# A nanobody against a Streptomyces ESAT-6-like protein

Target, the ESAT-6-like protein: MAQGNDGVMLVTYSSLEQAASTIEKQAQRLDQTLEDLQSKIRSVSATFEGDAKTAADAAHKKWDNETRQIHNALKGIARAVREAGPAYQAGDKKAAGNF

Starting nanobody: QVQLQESGGGLVQAGGSLRLSCAASGSDINFYLMGWYRQAPGKQRELVAHSNNIGITVYADSVKGRFTISRDNAKNTVYLQMNSLKPEDTAVYYCNAEEFGRGGGDEDYWGQGTQVTVSS

Predicted structure:
Amino acid sequence: MAQGNDGVMLVTYSSLEQAASTIEKQAQRLDQTLEDLQSKIRSVSATFEGDAKTAADAAHKKWDNETRQIHNALKGIARAVREAGPAYQAGDKKAAGNF
Amino acid sequence: QVQLQESGGGLVQAGGSLRLSCAASGSDINFYLMGWYRQAPGKQRELVAHSNNIGITVYADSVKGRFTISRDNAKNTVYLQMNSLKPEDTAVYYCNAEEFGRGGGDEDYWGQGTQVTVSS
Repeated sequence: MAQGNDGVMLVTYSSLEQAASTIEKQAQRLDQTLEDLQSKIRSVSATFEGDAKTAADAAHKKWDNETRQIHNALKGIARAVREAGPAYQAGDKKAAGNF
Repeated sequence: QVQLQESGGGLVQAGGSLRLSCAASGSDINFYLMGWYRQAPGKQRELVAHSNNIGITVYADSVKGRFTISRDNAKNTVYLQMNSLKPEDTAVYYCNAEEFGRGGGDEDYWGQGTQVTVSS
């Protein structure tokens, strides 16, 4: 135990929470940036008609689906990091039966 | 809004295997952290396993090496393969889909549960 402190950085529960929180913050920041970009693209495509409008609508739907999946992936990583902590199961809202 | 339907529970002798299925409808499982929880009589519901859309899996220590979660995106279905079952695994097993809210709120969707009973 004393040997582990001399040349090895030990991962603690608070360190895992900080890493998870950082990942979550970056996920929210990315999601907002992607929404802002889509909004600017929508303002350009708002005047499209006919085939161009159909193509723009399809592209926006695909954009929505892909950004939603990216958000899930990043938040899922943060969850996995939290779950490496020994106290997570005791604090899991789903394990406590919350509705 | 996703709806979840579990199947595959039942009675099995210790050492045996079962595969649970969770069929999702109304939404794509790729939008969710998909998971299995279980609740034994008189106990709190506990995480068994979950899997996200890029293949990161997490297992409870009590099931590592024995249980495997998997996804079939084409069937919009999540599975829990349970091997080397023990009486301690006896519980109602619930499928869960967690949506990470884009405005910061998370939402959980639950199936009805399926009973697994492991006899000695």

The site lies mainly along the target's helical stretch from D64 to E83, extending to nearby helical residues such as D31 and to a loop carrying K93 and K94. The binder's CDR1 meets target N65 to Q69, CDR2 follows the helix toward E83, and CDR3 reaches from D31 to K94. Numbering is sequential along each chain rather than by an antibody scheme.

No binder here has been made or tested, and all structures and outcomes are computed. Each round alters the reference, meaning the best design so far, and is judged against it.

## CDR2 and the tip of CDR3

Round 1 is N53->M + R102->N. Binder N53 hydrogen-bonds to the backbone of target Q69 and rests against N72 and A73. Binder R102 lies along target D31, T67, R68 and H71, with a salt bridge to D31 and a hydrogen bond to T67. The pair seems to hurt predicted binding badly, and no reliable pose emerges. Methionine cannot replace the hydrogen bond at 53, and asparagine lacks arginine's reach and charge, so either could be responsible.

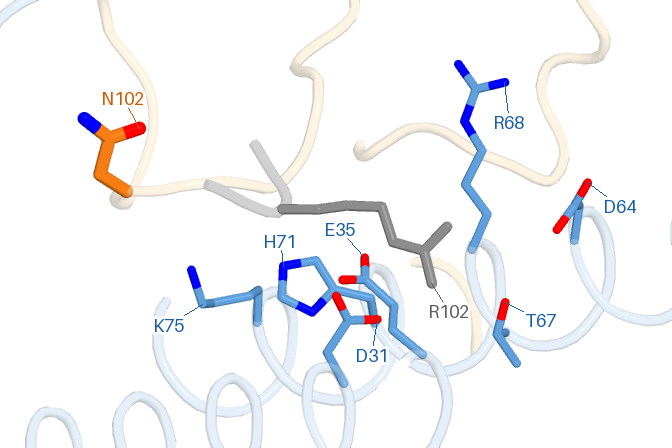
R102->N laid onto the earlier pose near target D31, T67, R68 and H71, with the old side chain gray, the new one orange and target residues blue. These views use one predicted model apiece and draw its polar contacts as dashes; the text counts only contacts that most of the models share.

Round 2 is N52->T, where the binder's asparagine only grazes target A73, G76 and I77. Under this substitution, predicted binding is better, and the variant becomes the reference. T52 settles against target G76, and binder N53 gains a hydrogen bond to the backbone of A73, although R102 loses its salt bridge in this model. Glycine leaves a shallow place on a helix, which threonine's compact branch probably fills well.

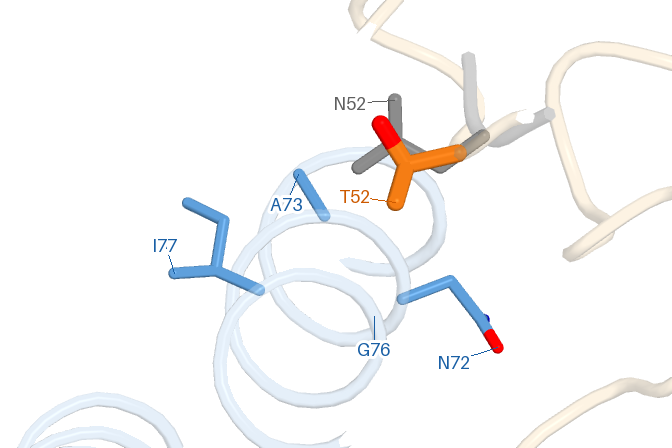
N52->T beside target A73, G76 and I77.

Round 3 is I56->R, replacing a binder isoleucine that leans on target I77. The computed verdict is much worse binding, with no dependable pose. A long, charged side chain is probably a poor partner for this nonpolar patch.

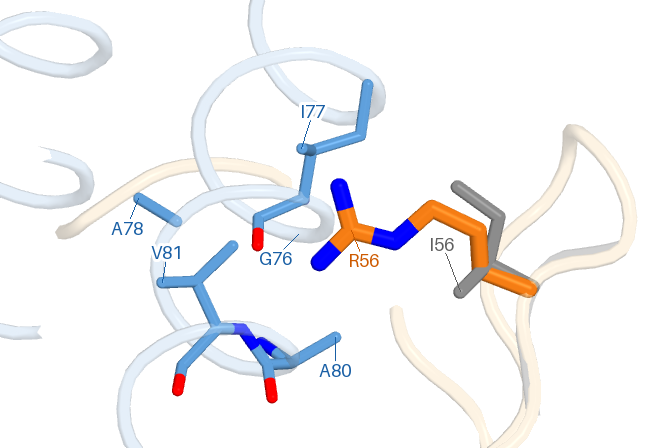
I56->R laid onto the earlier pose near target I77, A80 and V81.

## CDR3 from base to tip

Round 4 is N96->S. Binder N96 touches target K94 and hydrogen-bonds to it. Predicted binding holds about steady, and the reference is unchanged. Serine makes no lasting contact with the target, which suggests that the bond to this flexible loop lysine contributes little.

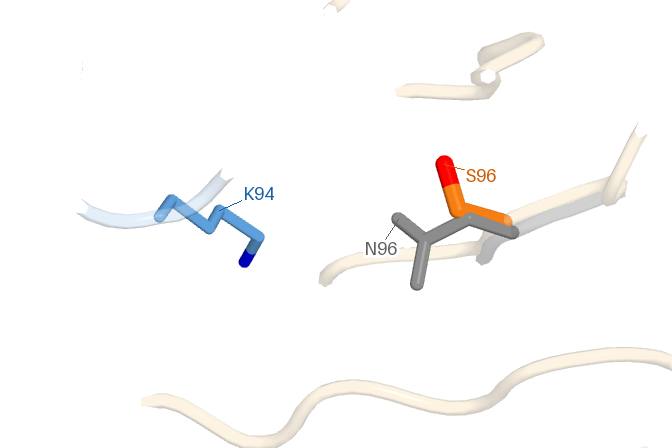
N96->S near target K94.

Round 5 is E99->S + R102->N. Binder E99 forms a salt bridge with target R68, while R102 lies against D31, R68 and H71 and hydrogen-bonds to T67. The variant is expected to bind far more weakly than the reference, and the model cannot place it with confidence. Two charged side chains give way to short neutral ones. R102->N is shared with round 1, which casts suspicion on it without isolating it.

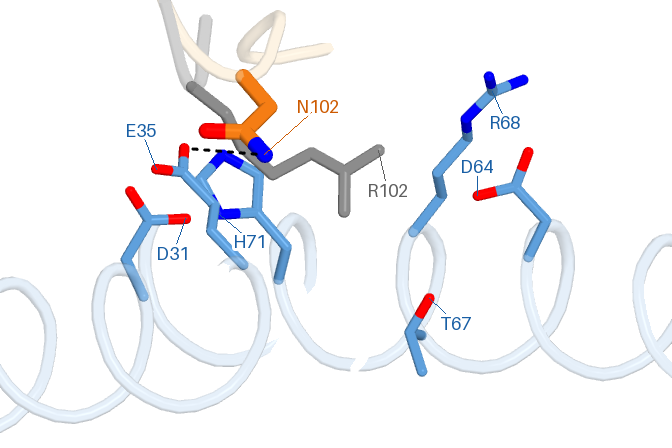
R102->N near target D31, T67, R68 and H71.

Round 6 is G103->R + D108->E. Binder G103 has no stable target contact, and D108 lies against target K94 in a salt bridge. The pair seems to help predicted binding, and both substitutions are carried forward. Neither new side chain holds a steady contact in this model, and several contacts elsewhere disappear, so the contacts do not explain the gain.

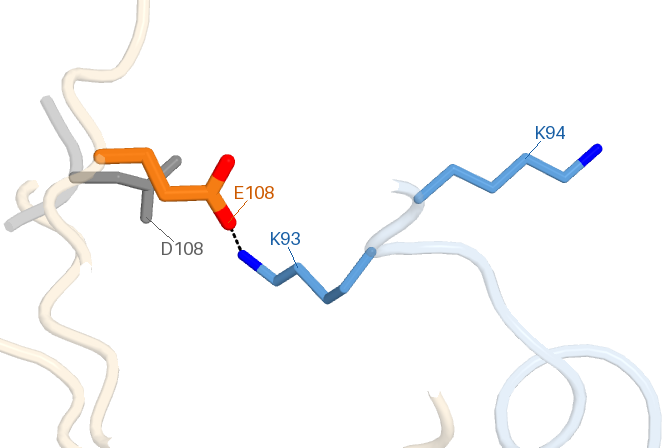
D108->E near target K93 and K94.

## Along the main helix

Round 7 is N30->F + F100->M. Binder N30 rests on target Q69. Binder F100 covers target N72, K75 and R79 and makes a backbone hydrogen bond to N72. Under this pair, modelled binding is far worse, and no convincing pose is found. Flexible methionine may cover the helix less well than a flat ring, or the new ring at 30 may be too bulky.

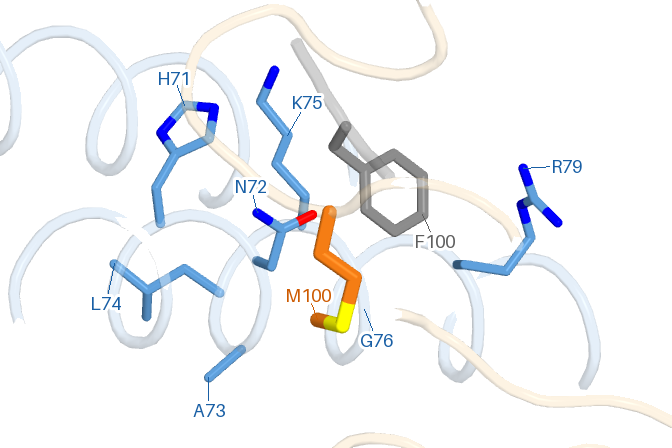
F100->M laid onto the earlier pose near target N72, K75, G76 and R79.

Round 8 is T52->N + V58->I. Binder T52 sits on target G76, and V58 on A80 and E83. The predicted verdict is weaker binding. Both new residues only brush the target, and binder N53 loses its bond to the backbone of A73. Undoing round 2 may be enough to account for the decline, so the effect of isoleucine remains uncertain.

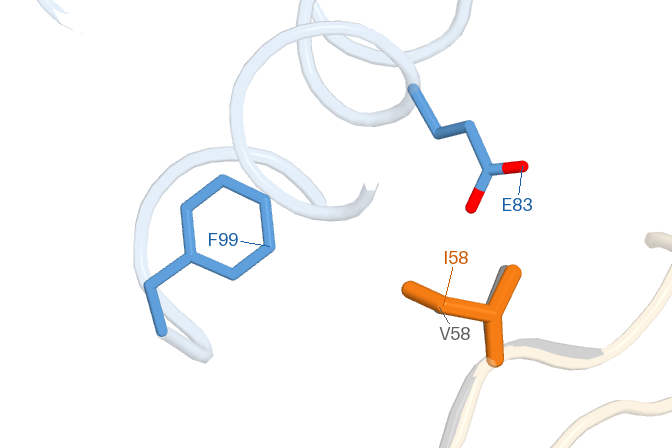
V58->I near target E83 and F99, with the old binder laid onto the new pose.

Round 9 is N30->K, at the binder position resting on target Q69. Computed binding is essentially level, and the reference stays. Lysine lies against Q69 as asparagine did, so this position appears to accept polar side chains of different lengths.

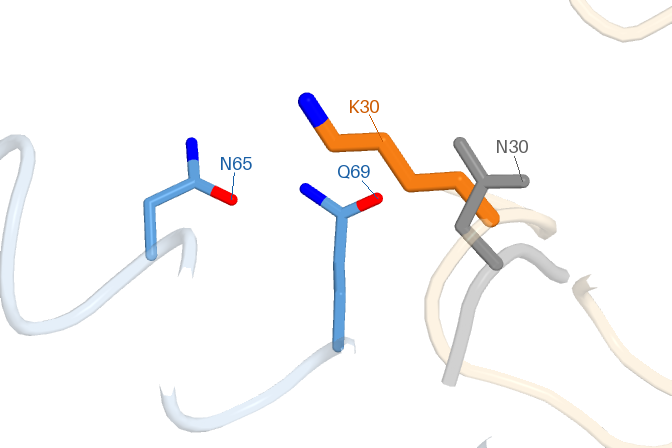
N30->K beside target N65 and Q69.

Round 10 is E99->V, replacing the binder glutamate paired with target R68. The variant is predicted to bind more weakly than the reference. Valine scarcely reaches target R68 or N72, and the pose shifts, breaking the contacts of binder T52 with G76 and I54 with I77. The salt bridge probably helps hold the binder in register along the helix, which also fits round 5.

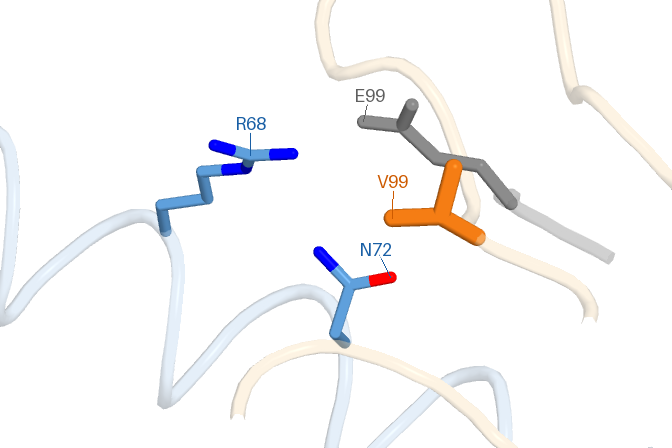
E99->V near target R68 and N72.

Round 11 is F31->D + Y32->R. Binder F31 spreads over target N65, R68 and Q69, while Y32 just brushes R68. The pair seems to hurt predicted binding severely. The new aspartate forms a salt bridge with target R68, but the arginine finds no steady partner, and the pose moves, again losing the CDR2 contacts at G76 and I77. One charge pair may be a poor exchange for a broad aromatic contact, though the arginine could share the blame.

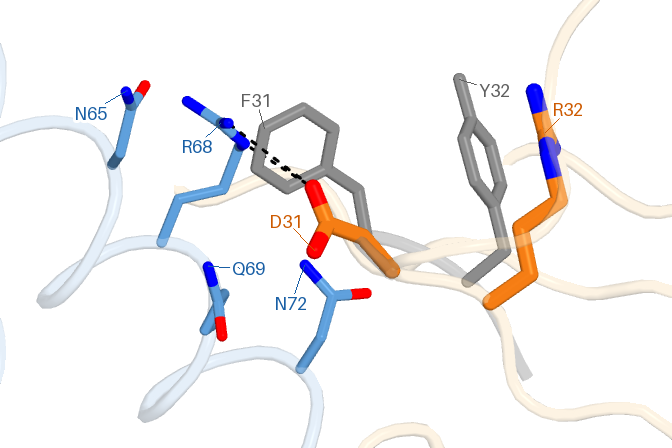
F31->D + Y32->R near target N65, R68, Q69 and N72.

Round 12 is Y59->L + E99->R. Binder Y59 has no regular target contact, and E99 pairs with target R68. Under these substitutions, predicted binding is far worse, with no trustworthy pose. Arginine at 99 would face a like charge, a plausible penalty given round 10, although the leucine's effect is not separated.

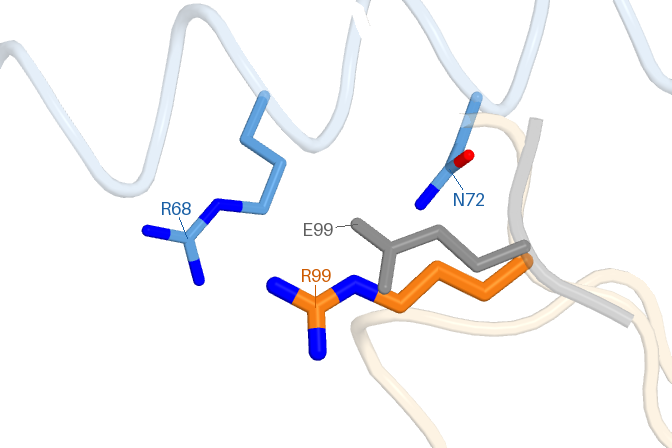
E99->R near target R68 and N72.

## The helix face and its flanks

Round 13 is V58->T, where the binder's valine contacts target A80 and E83. The computed verdict is improved binding, and this variant becomes the reference. Threonine keeps both contacts and adds a hydrogen bond to E83. It has nearly valine's shape, so it probably preserves the fit while offering the carboxylate a hydroxyl, which the larger isoleucine of round 8 could not do.

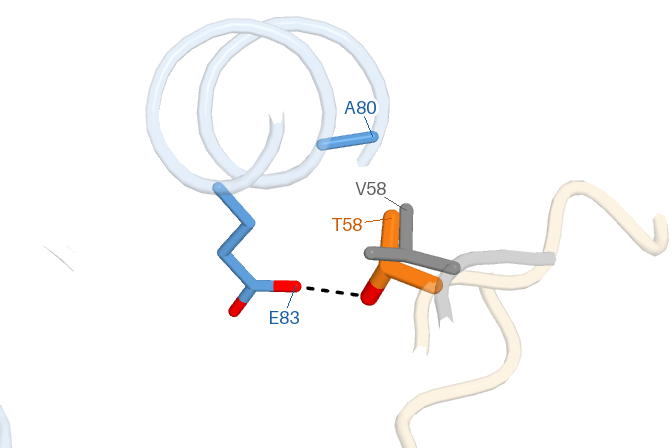
V58->T beside target A80 and E83.

Round 14 is F100->R + R102->E. Binder F100 covers target N72, K75, G76 and R79. Binder R102 lies along target R68 and H71, bonds to T67 and, in this reference, again forms a salt bridge with D31. Predicted binding is much lower, and the model settles on no reliable pose. Each substitution may face repulsion, the arginine from target K75 and R79 and the glutamate from target D31.

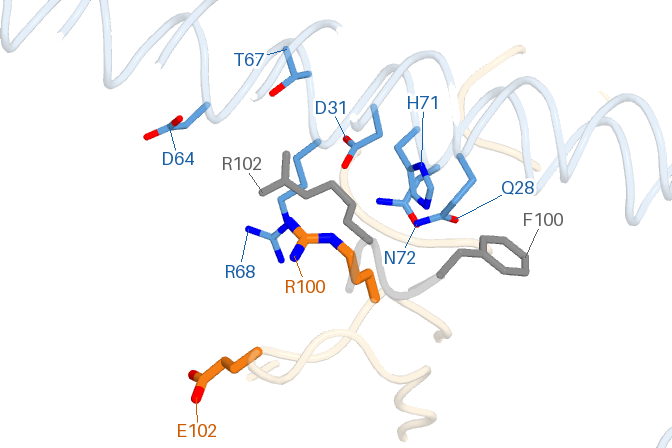
F100->R + R102->E laid onto the earlier pose near target D31, T67, R68, H71 and N72.

Round 15 is L33->I + I54->Q. Binder L33 lies against target R79, and I54 against A73 and I77. The variant is expected to bind far more weakly than the reference. I33 still touches R79, but Q54 keeps only A73, and as the pose shifts binder I56 also leaves target I77. A polar amide probably suits that hydrophobic patch poorly, although this round cannot divide the loss between the substitutions.

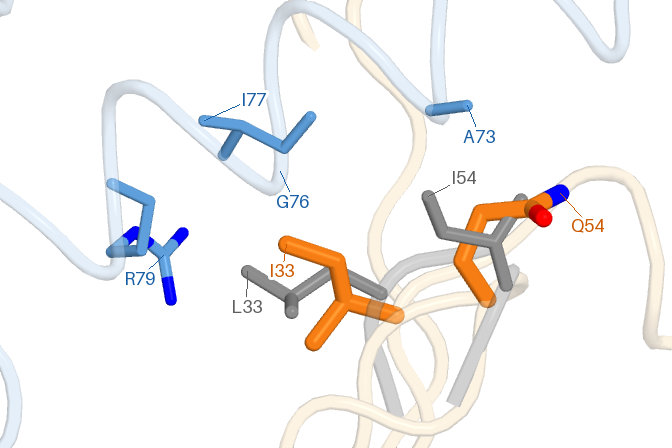
L33->I + I54->Q near target A73, G76, I77 and R79.

Round 16 is S27->R + E108->D. Binder S27 lightly touches target R68, and E108, in the current reference, forms a salt bridge with K93. The pair seems to hurt predicted binding. R27 brings a positive charge close to target R68, as binder R102 now also does, and D108 makes no steady contact. Repulsion and the shorter reach of aspartate are both plausible causes.

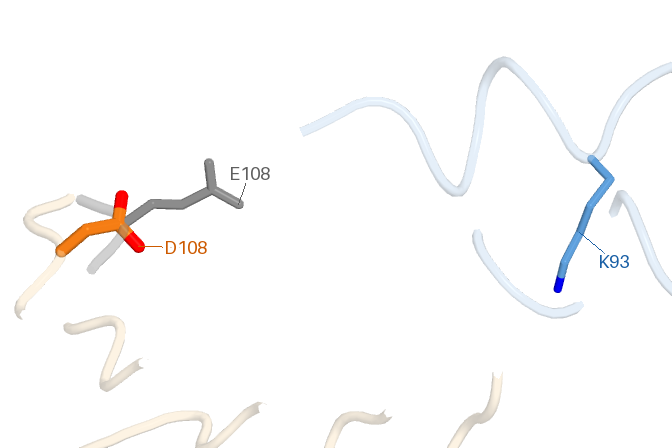
E108->D near target K93.

Round 17 is Y59->K + F100->Y. Binder Y59 now skims target Q89, and F100 covers N72, K75, G76 and R79. Under this pair, modelled binding is worse. K59 has no lasting contact, and Y100 hydrogen-bonds to target R79 but no longer packs against it or G76. Binder H50, I56 and T58 also lose packing contacts. The added hydroxyl may spoil the ring's seating, or the lysine may disturb CDR2.

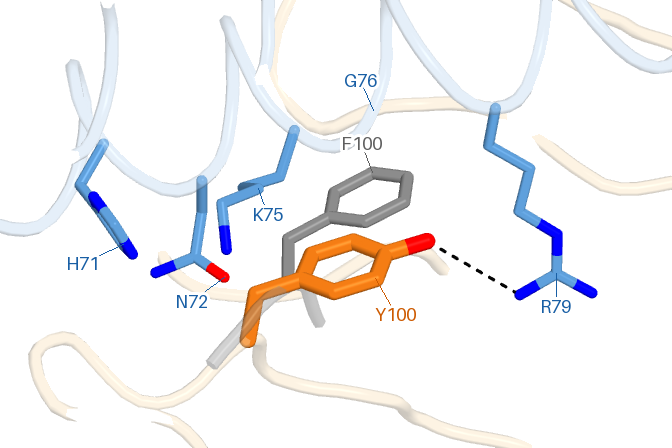
F100->Y beside target N72, K75, G76 and R79.

Round 18 is L33->I alone, at the binder position against target R79. The predicted verdict is weaker binding. Isoleucine retains that contact, but binder H50, N53 and T58 lose their packing against target E83, N72 and A80, respectively. Branching closer to the backbone may nudge CDR2 out of place. The loss is smaller than in round 15, suggesting that I54->Q adds a penalty of its own.

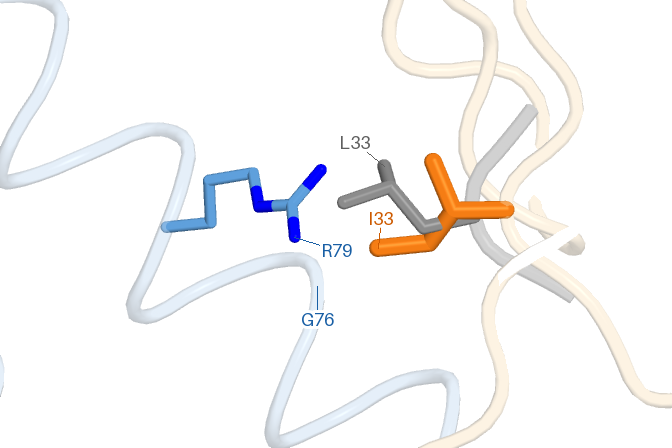
L33->I near target G76 and R79.

## The interface as a whole

The best design is the reference from round 13: QVQLQESGGGLVQAGGSLRLSCAASGSDINFYLMGWYRQAPGKQRELVAHSTNIGITTYADSVKGRFTISRDNAKNTVYLQMNSLKPEDTAVYYCNAEEFGRRGGDEEYWGQGTQVTVSS

It carries N52->T + V58->T + G103->R + D108->E and is predicted to bind far better than the starting nanobody, with a confidently modelled interface. Here binder R103 forms a salt bridge with target E35, and E108 with K93. These may explain round 6, though neither is steady in that round's model.

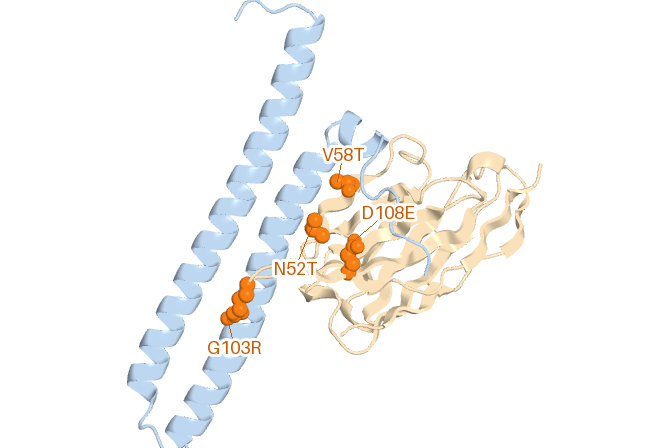
The whole final complex, with the target pale blue, the binder pale orange and the side chains that differ from the start as orange spheres.

The predictions favor a close fit along the target helix. Binder positions 52 and 58 do best with threonine, one nestling against target G76 and the other bonding to E83. Positions 54 and 56 favor hydrophobic side chains over target I77, and position 33 prefers leucine to isoleucine against R79. The phenylalanines at 31 and 100 and the backbone-bonding N53 appear worth keeping, though they are changed only in pairs.

The predictions also favor complementary charges around that core. The clearest case is binder E99 opposite target R68. Paired substitutions support keeping R102 near target D31, and R103 together with E108. Binder positions 30 and 96 tolerate the polar replacements tried.

The features to avoid, on this computed evidence, are polar or charged groups over target I77, added positive charge beside R68, K75 or R79, and any new salt bridge or hydrogen bond that comes at the cost of packing against the helix.